The starting design is a nanobody set against a bacterial corrinoid adenosyltransferase, with all three of its complementarity-determining regions (CDRs) meeting a patch of loop and helix. Structures and binding effects alike are computed predictions, not measurements.

Target sequence: MFYTGKGDNGTTSTFGSCDQRISKSSAVTEALGTLDEVNSFLGVVKMHTRAREMFVSGTEGTLFELVDAVQQNLFIVQAEVAGADKHIEEGKVVEIETLINAIEADLPPIKSFFVSGGTELTALVDFARTLSRRAERRVVAVTEEADTARGESPERVQKISKYTLAYLNRLSSLLYAIARQVNHKSGITEEQPHY

Starting nanobody: QVQLQESGGGLVQAGGSLRLSCTTSGFRTKPPSASWFRQAPGEEREFVGAINWYVDSTDYADSVKGRFTISRDNAKNTFYLQMNSLKTEDTAVYYCAKPRLFSGGRSPEEFDYWGQGTQVTVSS

Co-folded model of the target and the binder:
Amino acid sequence: MFYTGKGDNGTTSTFGSCDQRISKSSAVTEALGTLDEVNSFLGVVKMHTRAREMFVSGTEGTLFELVDAVQQNLFIVQAEVAGADKHIEEGKVVEIETLINAIEADLPPIKSFFVSGGTELTALVDFARTLSRRAERRVVAVTEEADTARGESPERVQKISKYTLAYLNRLSSLLYAIARQVNHKSGITEEQPHY
Amino acid sequence: QVQLQESGGGLVQAGGSLRLSCTTSGFRTKPPSASWFRQAPGEEREFVGAINWYVDSTDYADSVKGRFTISRDNAKNTFYLQMNSLKTEDTAVYYCAKPRLFSGGRSPEEFDYWGQGTQVTVSS
């Protein structure tokens, strides 16, 4: 349904299991918008991966498979924020932490900040990282709005699992690690900023 | 040709001990974790335990906590399940498993590579 007029008064319906009318400017609407942006941009990142030729350090999987798995987990996050009875499980937080550590173990020690870029794929991954950080802030705002409004409309307040928040918190670190791995495996010497 | 092969199963009296081995080959890297499952006759595969050396975490099914221990020997590409204080309800085919990426969960569907299994029979 591409256009209906039902949103003309500043409300919209959520996707999936809940057909609730919520404000387009609400914390939920902002979180869903930013989650959709990062997930869609990871689709661009995924198409730019050299999937079967670049393996994720410490695993048998490709970078394509890793980005695809992140997209699938973000659909779970989007469903949860939209009101579905879904959430990121603890095992997914352990998974993303393990991946970060595995990638970092295969890299030279990082002693400073780096100027973003190096390869086109690296630049795209670094941009996805910044989008993920903005989406995380918007999801945190959902939890803060829920805490404030609990006594007023408890049946409409969405609760966000602590594991979902932890996953989003780790996601920017994973994307940072991937960007560094892509540059490293591509023979790029990363530059420090000039102050 | 990624392969997992379990060994070390057999018949043991209740209260006894066994050490199972999972030898891996064809893997690109030494994996950061090890996972064990078991399947009793007529039952679905059930999680036994996992250890993750990157995040220093362990996870064991309640039924085996304190009795079973997972360890590794990276030089031999081998993982171990040390089973102590065995009970008749521990009788099952034991499997080691690995995912292509990584799994932090207990569900068999999260794992892509499986061995053929080794039978453990605990008599009373």

Residues are numbered sequentially along each chain, not by an antibody scheme. In CDR1, F27, R28 and T29 lie along the target loop carrying F55, G58 and E60, while P32 rests on target T98. In CDR2, N52, Y54 and V55 meet the target helix between E97 and A102. CDR3 spans both surfaces: R100 bonds to the loop and to target E65, L101 sits among target V56, T59, G61, E65 and L66, F102 lies on the helix, and Y113 touches target E60. Each step alters the best design so far, called the parent.

In step 1, the predicted binding call for F27K with L101Q is a loss. K27 gives up the contact with target E60, Q101 keeps only target E65 of the leucine's five partners, and the nanobody adopts a different pose. A polar amide probably suits target V56 and L66 poorly, although either change could be responsible.

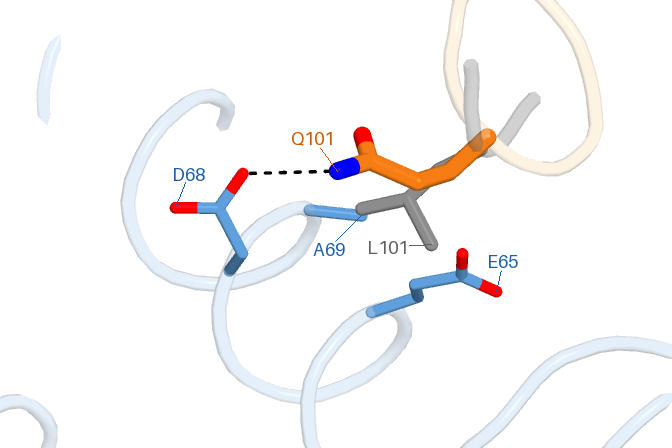
L101Q near target E65, D68 and A69, with the old binder laid onto the new pose (old side chain gray, new one orange, target residues blue). Dashes in these pictures mark polar contacts in a single prediction; some don't hold up in repeat predictions, and the text doesn't count them.

In step 2, N52T with G104M leaves the modelled hold on the target about as it was. M104 gains contact with target V94 and a backbone hydrogen bond to E95, but T52 loses the bond to target T98, binder Y54 loses its bond to target N101, and binder E110 nears the similarly charged target E95. These effects may cancel, and the parent stays.

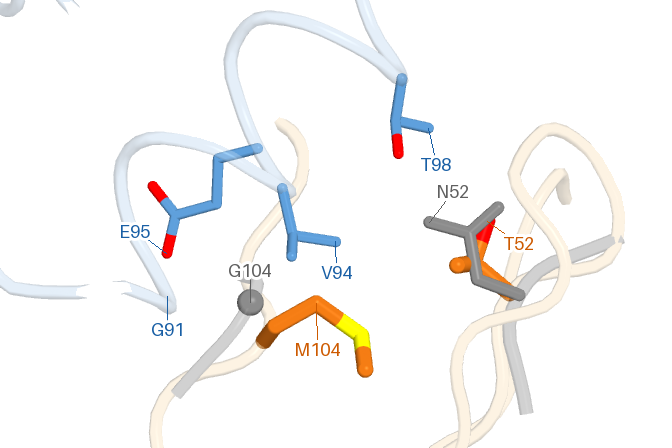
G104M and N52T beside target G91, V94, E95 and T98.

For R28S, in step 3, the predicted binding outlook is strongly negative. The arginine lies against target F55 and E60 and makes a backbone hydrogen bond to E60, whereas the serine variant cannot be placed reliably at all. The long, positive side chain may help seat CDR1 on this acidic loop.

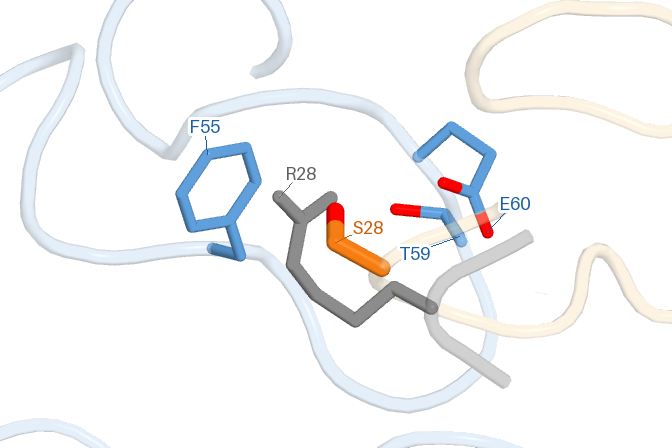
R28S laid onto the parent's pose, with target F55, T59 and E60.

The R100S change of step 4 compromises predicted affinity. Serine keeps the backbone-to-backbone hydrogen bonds with target E60 and G61, but loses the side-chain bond to the E60 backbone and the salt bridge with target E65. The arginine side chain thus appears to add a grip that main-chain pairing cannot supply alone.

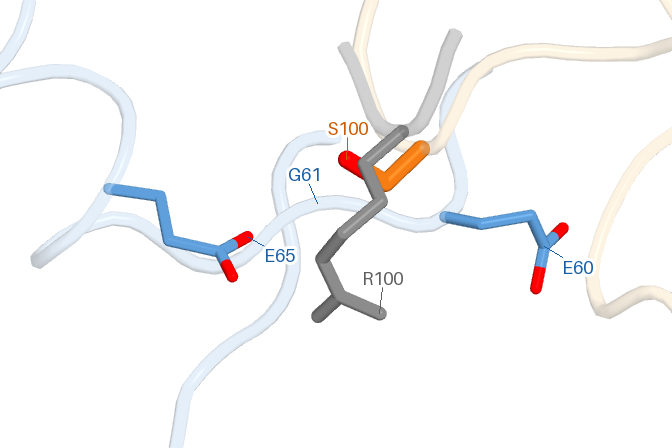
R100S with target E60, G61 and E65.

In step 5, the computed binding call for R28I with G104N is a large loss. No dependable pose emerges, so the new contacts cannot be read. The result resembles that of R28S, which suggests the missing arginine as a cause without clearing G104N.

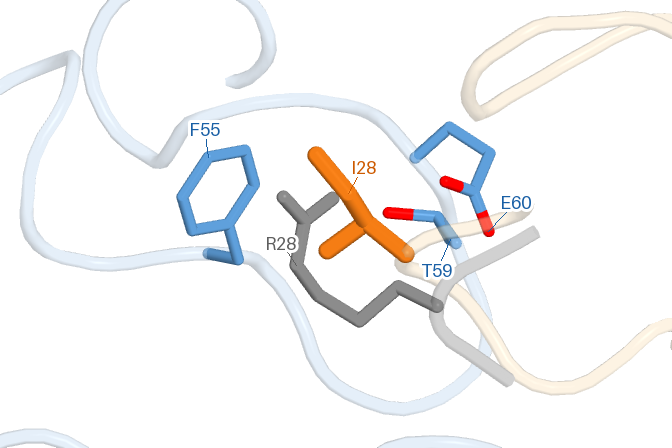
R28I superposed on the parent's pose, near target F55, T59 and E60.

G104I, in step 6, leaves the predicted hold essentially unchanged. Where glycine only grazes the helix, isoleucine rests on target G91, V94 and E95 and adds a backbone hydrogen bond to E95, while binder P32 leaves target T98. The added bulk brings no evident net benefit and is not kept.

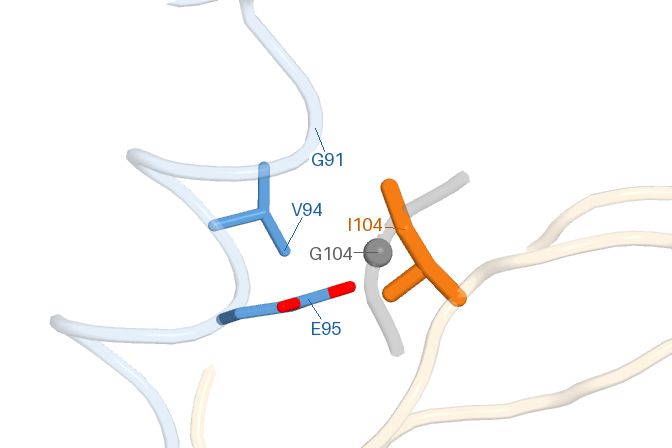
G104I alongside target G91, V94 and E95.

The computed binding outlook for F102P, in step 7, is positive. Phenylalanine lies on target V94, E95 and T98, whereas proline meets T59, T98 and L99, touching both loop and helix. Binder G104 gains a backbone hydrogen bond to target E95, although binder E110 also approaches that negative charge. The compact, rigid ring may fit here better and steady CDR3. This variant becomes the parent.

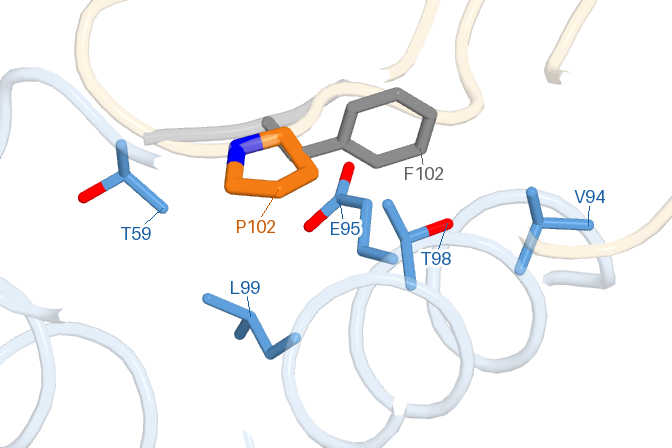
F102P among target T59, V94, E95, T98 and L99.

In step 8, Y54D reduces expected affinity. Tyrosine covers target T98, N101 and A102 and makes a backbone hydrogen bond to N101, while aspartate hardly reaches N101. New contacts from binder N52 and S57 to target V94 do not compensate. A short, charged group seems a poor substitute for a broad ring on this helix.

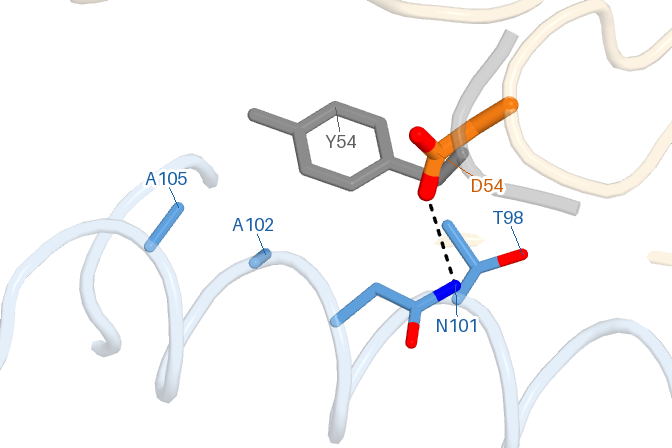
Y54D facing target T98, N101, A102 and A105.

The predicted binding call for R28Q with R100L, in step 9, is a loss. Q28 preserves the contacts with target F55 and E60 and removes a positive charge near target K185. L100 keeps the main-chain pairing but loses the side-chain bond to target E60 and the salt bridge with E65, and binder L101 slips off target V56. This echoes R100S, though the two changes are not separated.

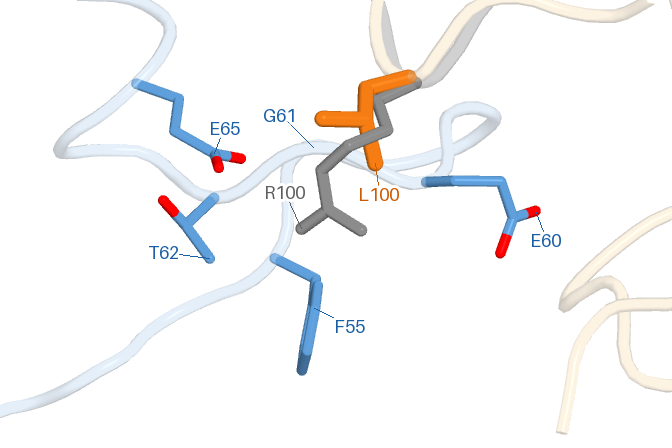
R100L with target F55, E60, G61, T62 and E65.

In step 10, F27L with G104R leaves the modelled hold looser than the parent's. L27 still touches target E60, and R104 adds packing on target G91, V94 and E95 without forming a salt bridge. Binder Y54 loses its backbone hydrogen bond to target N101, which may contribute, but neither change can be singled out.

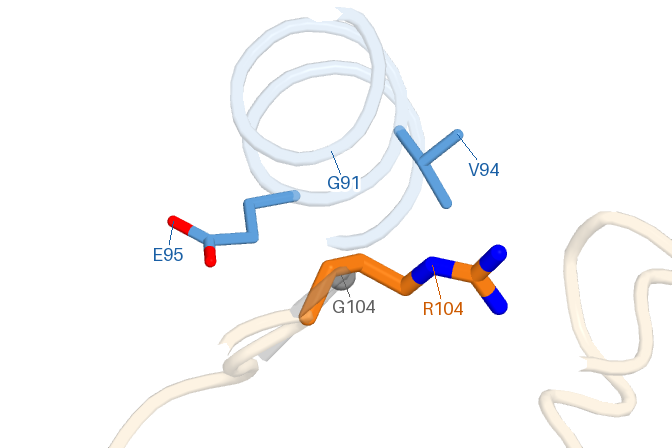
G104R beside target G91, V94 and E95.

For T29S with W53L, in step 11, the predicted binding outlook is positive. S29 only brushes the loop, giving up threonine's hydrogen bond to the backbone of target G58, and binder P32 loses contact with target T98. Neither tryptophan nor leucine at binder position 53 touches the target steadily. The contacts do not explain the gain, and both changes pass into the new parent.

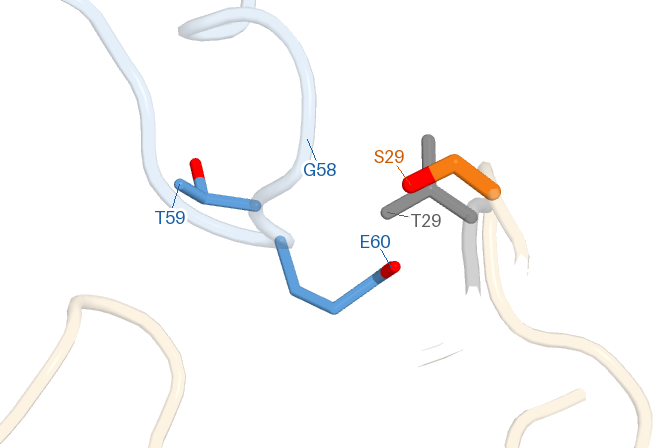
T29S near target G58, T59 and E60.

The P32Q change of step 12 boosts predicted affinity. Neither residue holds a lasting contact with the target, so the cause is probably indirect, perhaps a CDR1 backbone freed from the constraint of proline. Q32 is carried forward with S29, L53 and P102.

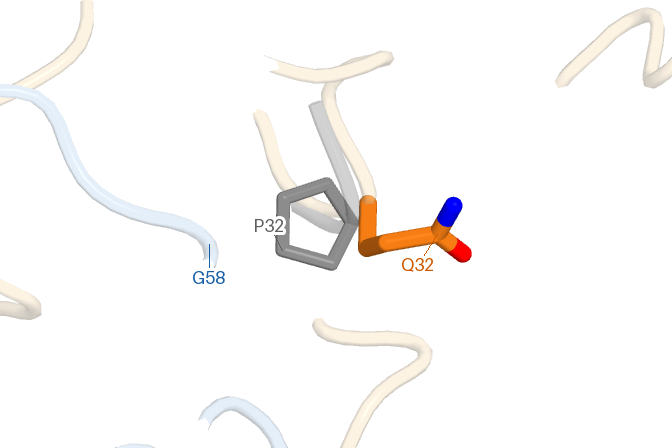
P32Q shown with target G58.

In step 13, the computed binding call for R28M with R100H is a large loss. M28 retains the arginine's contacts, and H100 keeps the bonds to the target loop but exchanges the salt bridge with target E65 for a hydrogen bond. With so much preserved, the likely cost is the removal of two positive charges beside target E60 and E65, since histidine is mostly neutral at physiological pH.

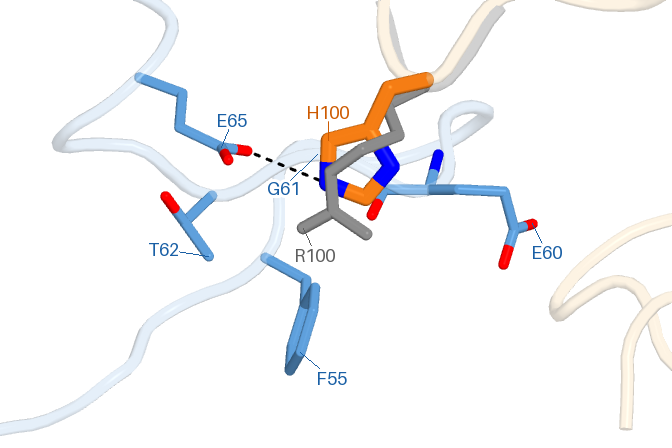
R100H with target F55, E60, G61, T62 and E65.

Y54P, in step 14, loosens the predicted hold on the target. Proline keeps the contact with target T98 and the backbone hydrogen bond to N101, but no longer covers N101 or A102, while binder V2 gains a contact with target E60. As with aspartate, the smaller side chain apparently leaves too much of the helix uncovered.

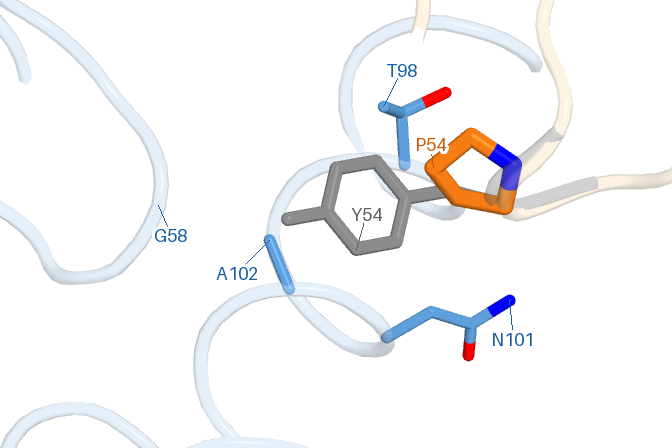
Y54P with target G58, T98, N101 and A102.

The modelled binding outlook for R28L with Y54K, in step 15, is strongly negative. L28 keeps the contacts with target F55 and E60. K54 stops packing against target N101, though its backbone bond remains, and binder R100 loses its side-chain bond to target E60. These shifts are modest for so large a drop, which may also reflect the loss of both the R28 charge and the aromatic ring.

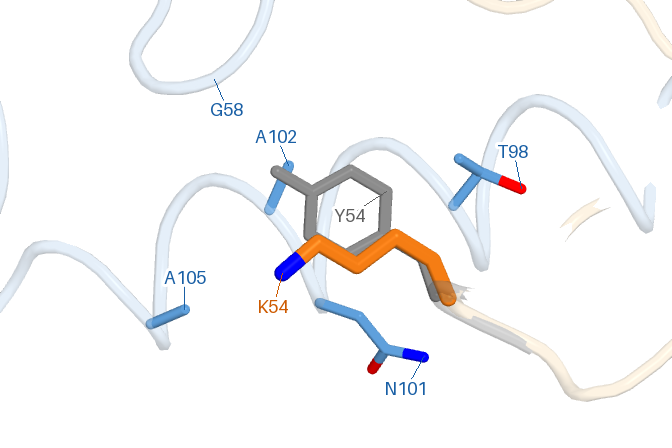
Y54K with target G58, T98, N101, A102 and A105.

In step 16, Y54P with G105L severely compromises expected affinity. P54 behaves as before, L105 skims target E95 just as glycine does, and binder V55 gains contact with target T98. Because Y54P alone costs less on the same parent, G105L probably adds to the damage, perhaps by restricting a CDR3 shape that glycine permits.

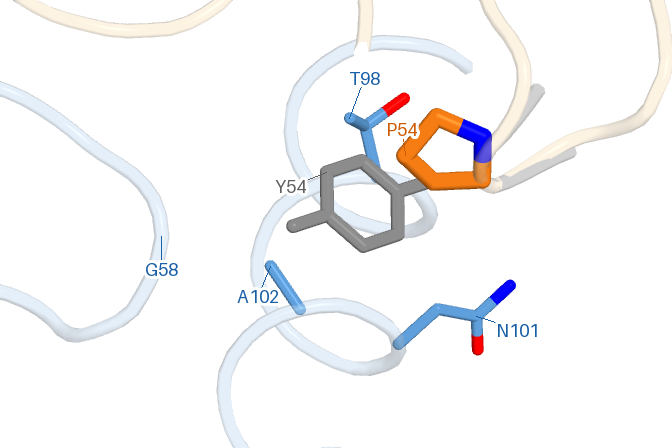
Y54P near target G58, T98, N101 and A102.

The predicted binding call for L101V with S103T, in step 17, is a loss. Valine falls short of target V56, E65 and L66 and only grazes T59 and G61, while T103, like serine, scarcely meets target E95. Binder G104 loses its bond to target E95, and a new salt bridge from binder R28 to target E60 does not rescue the variant. The lost reach of leucine is a plausible cause, though it is not isolated.

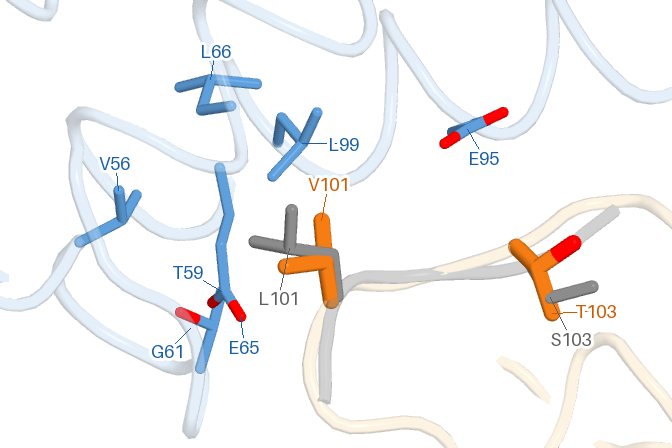
L101V and S103T with target V56, T59, G61, E65, L66, E95 and L99.

In step 18, Y54G with P102F leaves the computed hold far looser. G54 retains only the backbone hydrogen bond to target N101. The restored phenylalanine lies on target L66, A69, E95 and L99, away from T59 and T98, and binder G104 loses its bond to target E95. Binder R28 gains a salt bridge with target E60 and binder E110 moves clear of target E95, but neither offsets the loss. Earlier single changes suggest that both positions contribute.

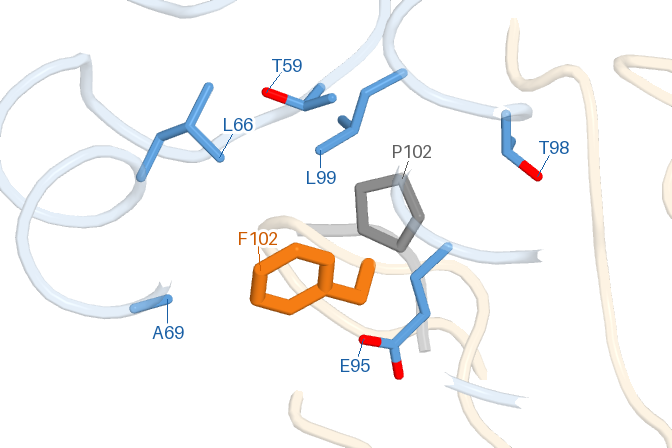
P102F among target T59, L66, A69, E95, T98 and L99.

The best design is the one from step 12, carrying T29S, P32Q, W53L and F102P. It is predicted to bind far better than the start, and its interface is modelled with confidence.

Final nanobody: QVQLQESGGGLVQAGGSLRLSCTTSGFRSKPQSASWFRQAPGEEREFVGAINLYVDSTDYADSVKGRFTISRDNAKNTFYLQMNSLKTEDTAVYYCAKPRLPSGGRSPEEFDYWGQGTQVTVSS

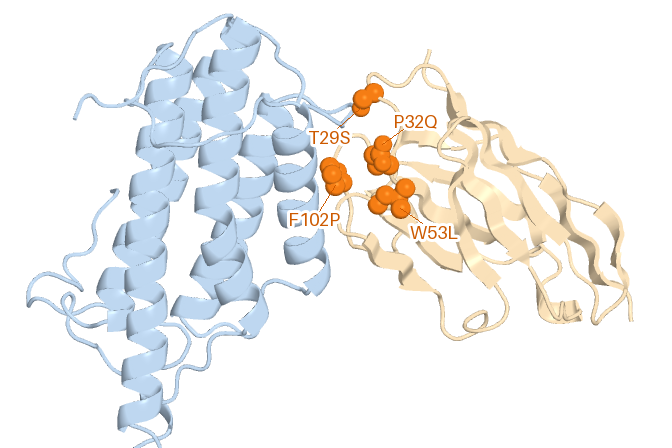
The final complex, with the target pale blue, the binder pale orange and the side chains that differ from the start as orange spheres.

The predictions favor a binder that holds the target's acidic loop and the neighboring helix together. On the loop side, they favor arginine at binder position 28, against target F55 and E60, and at 100, bridging to target E65, with a leucine at 101 long enough to reach target V56 and L66. On the helix side, they favor tyrosine at binder position 54, across target T98, N101 and A102, and proline over phenylalanine at binder position 102. Binder Q32 and the S29 and L53 pair also help, for reasons the contacts do not reveal. The changes to avoid are removing either arginine, shrinking Y54 and, on the evidence of paired changes, shortening L101, making it polar or replacing G105 with leucine. Larger side chains at binder position 104 can add contact, but none of the variants carrying one improves predicted binding.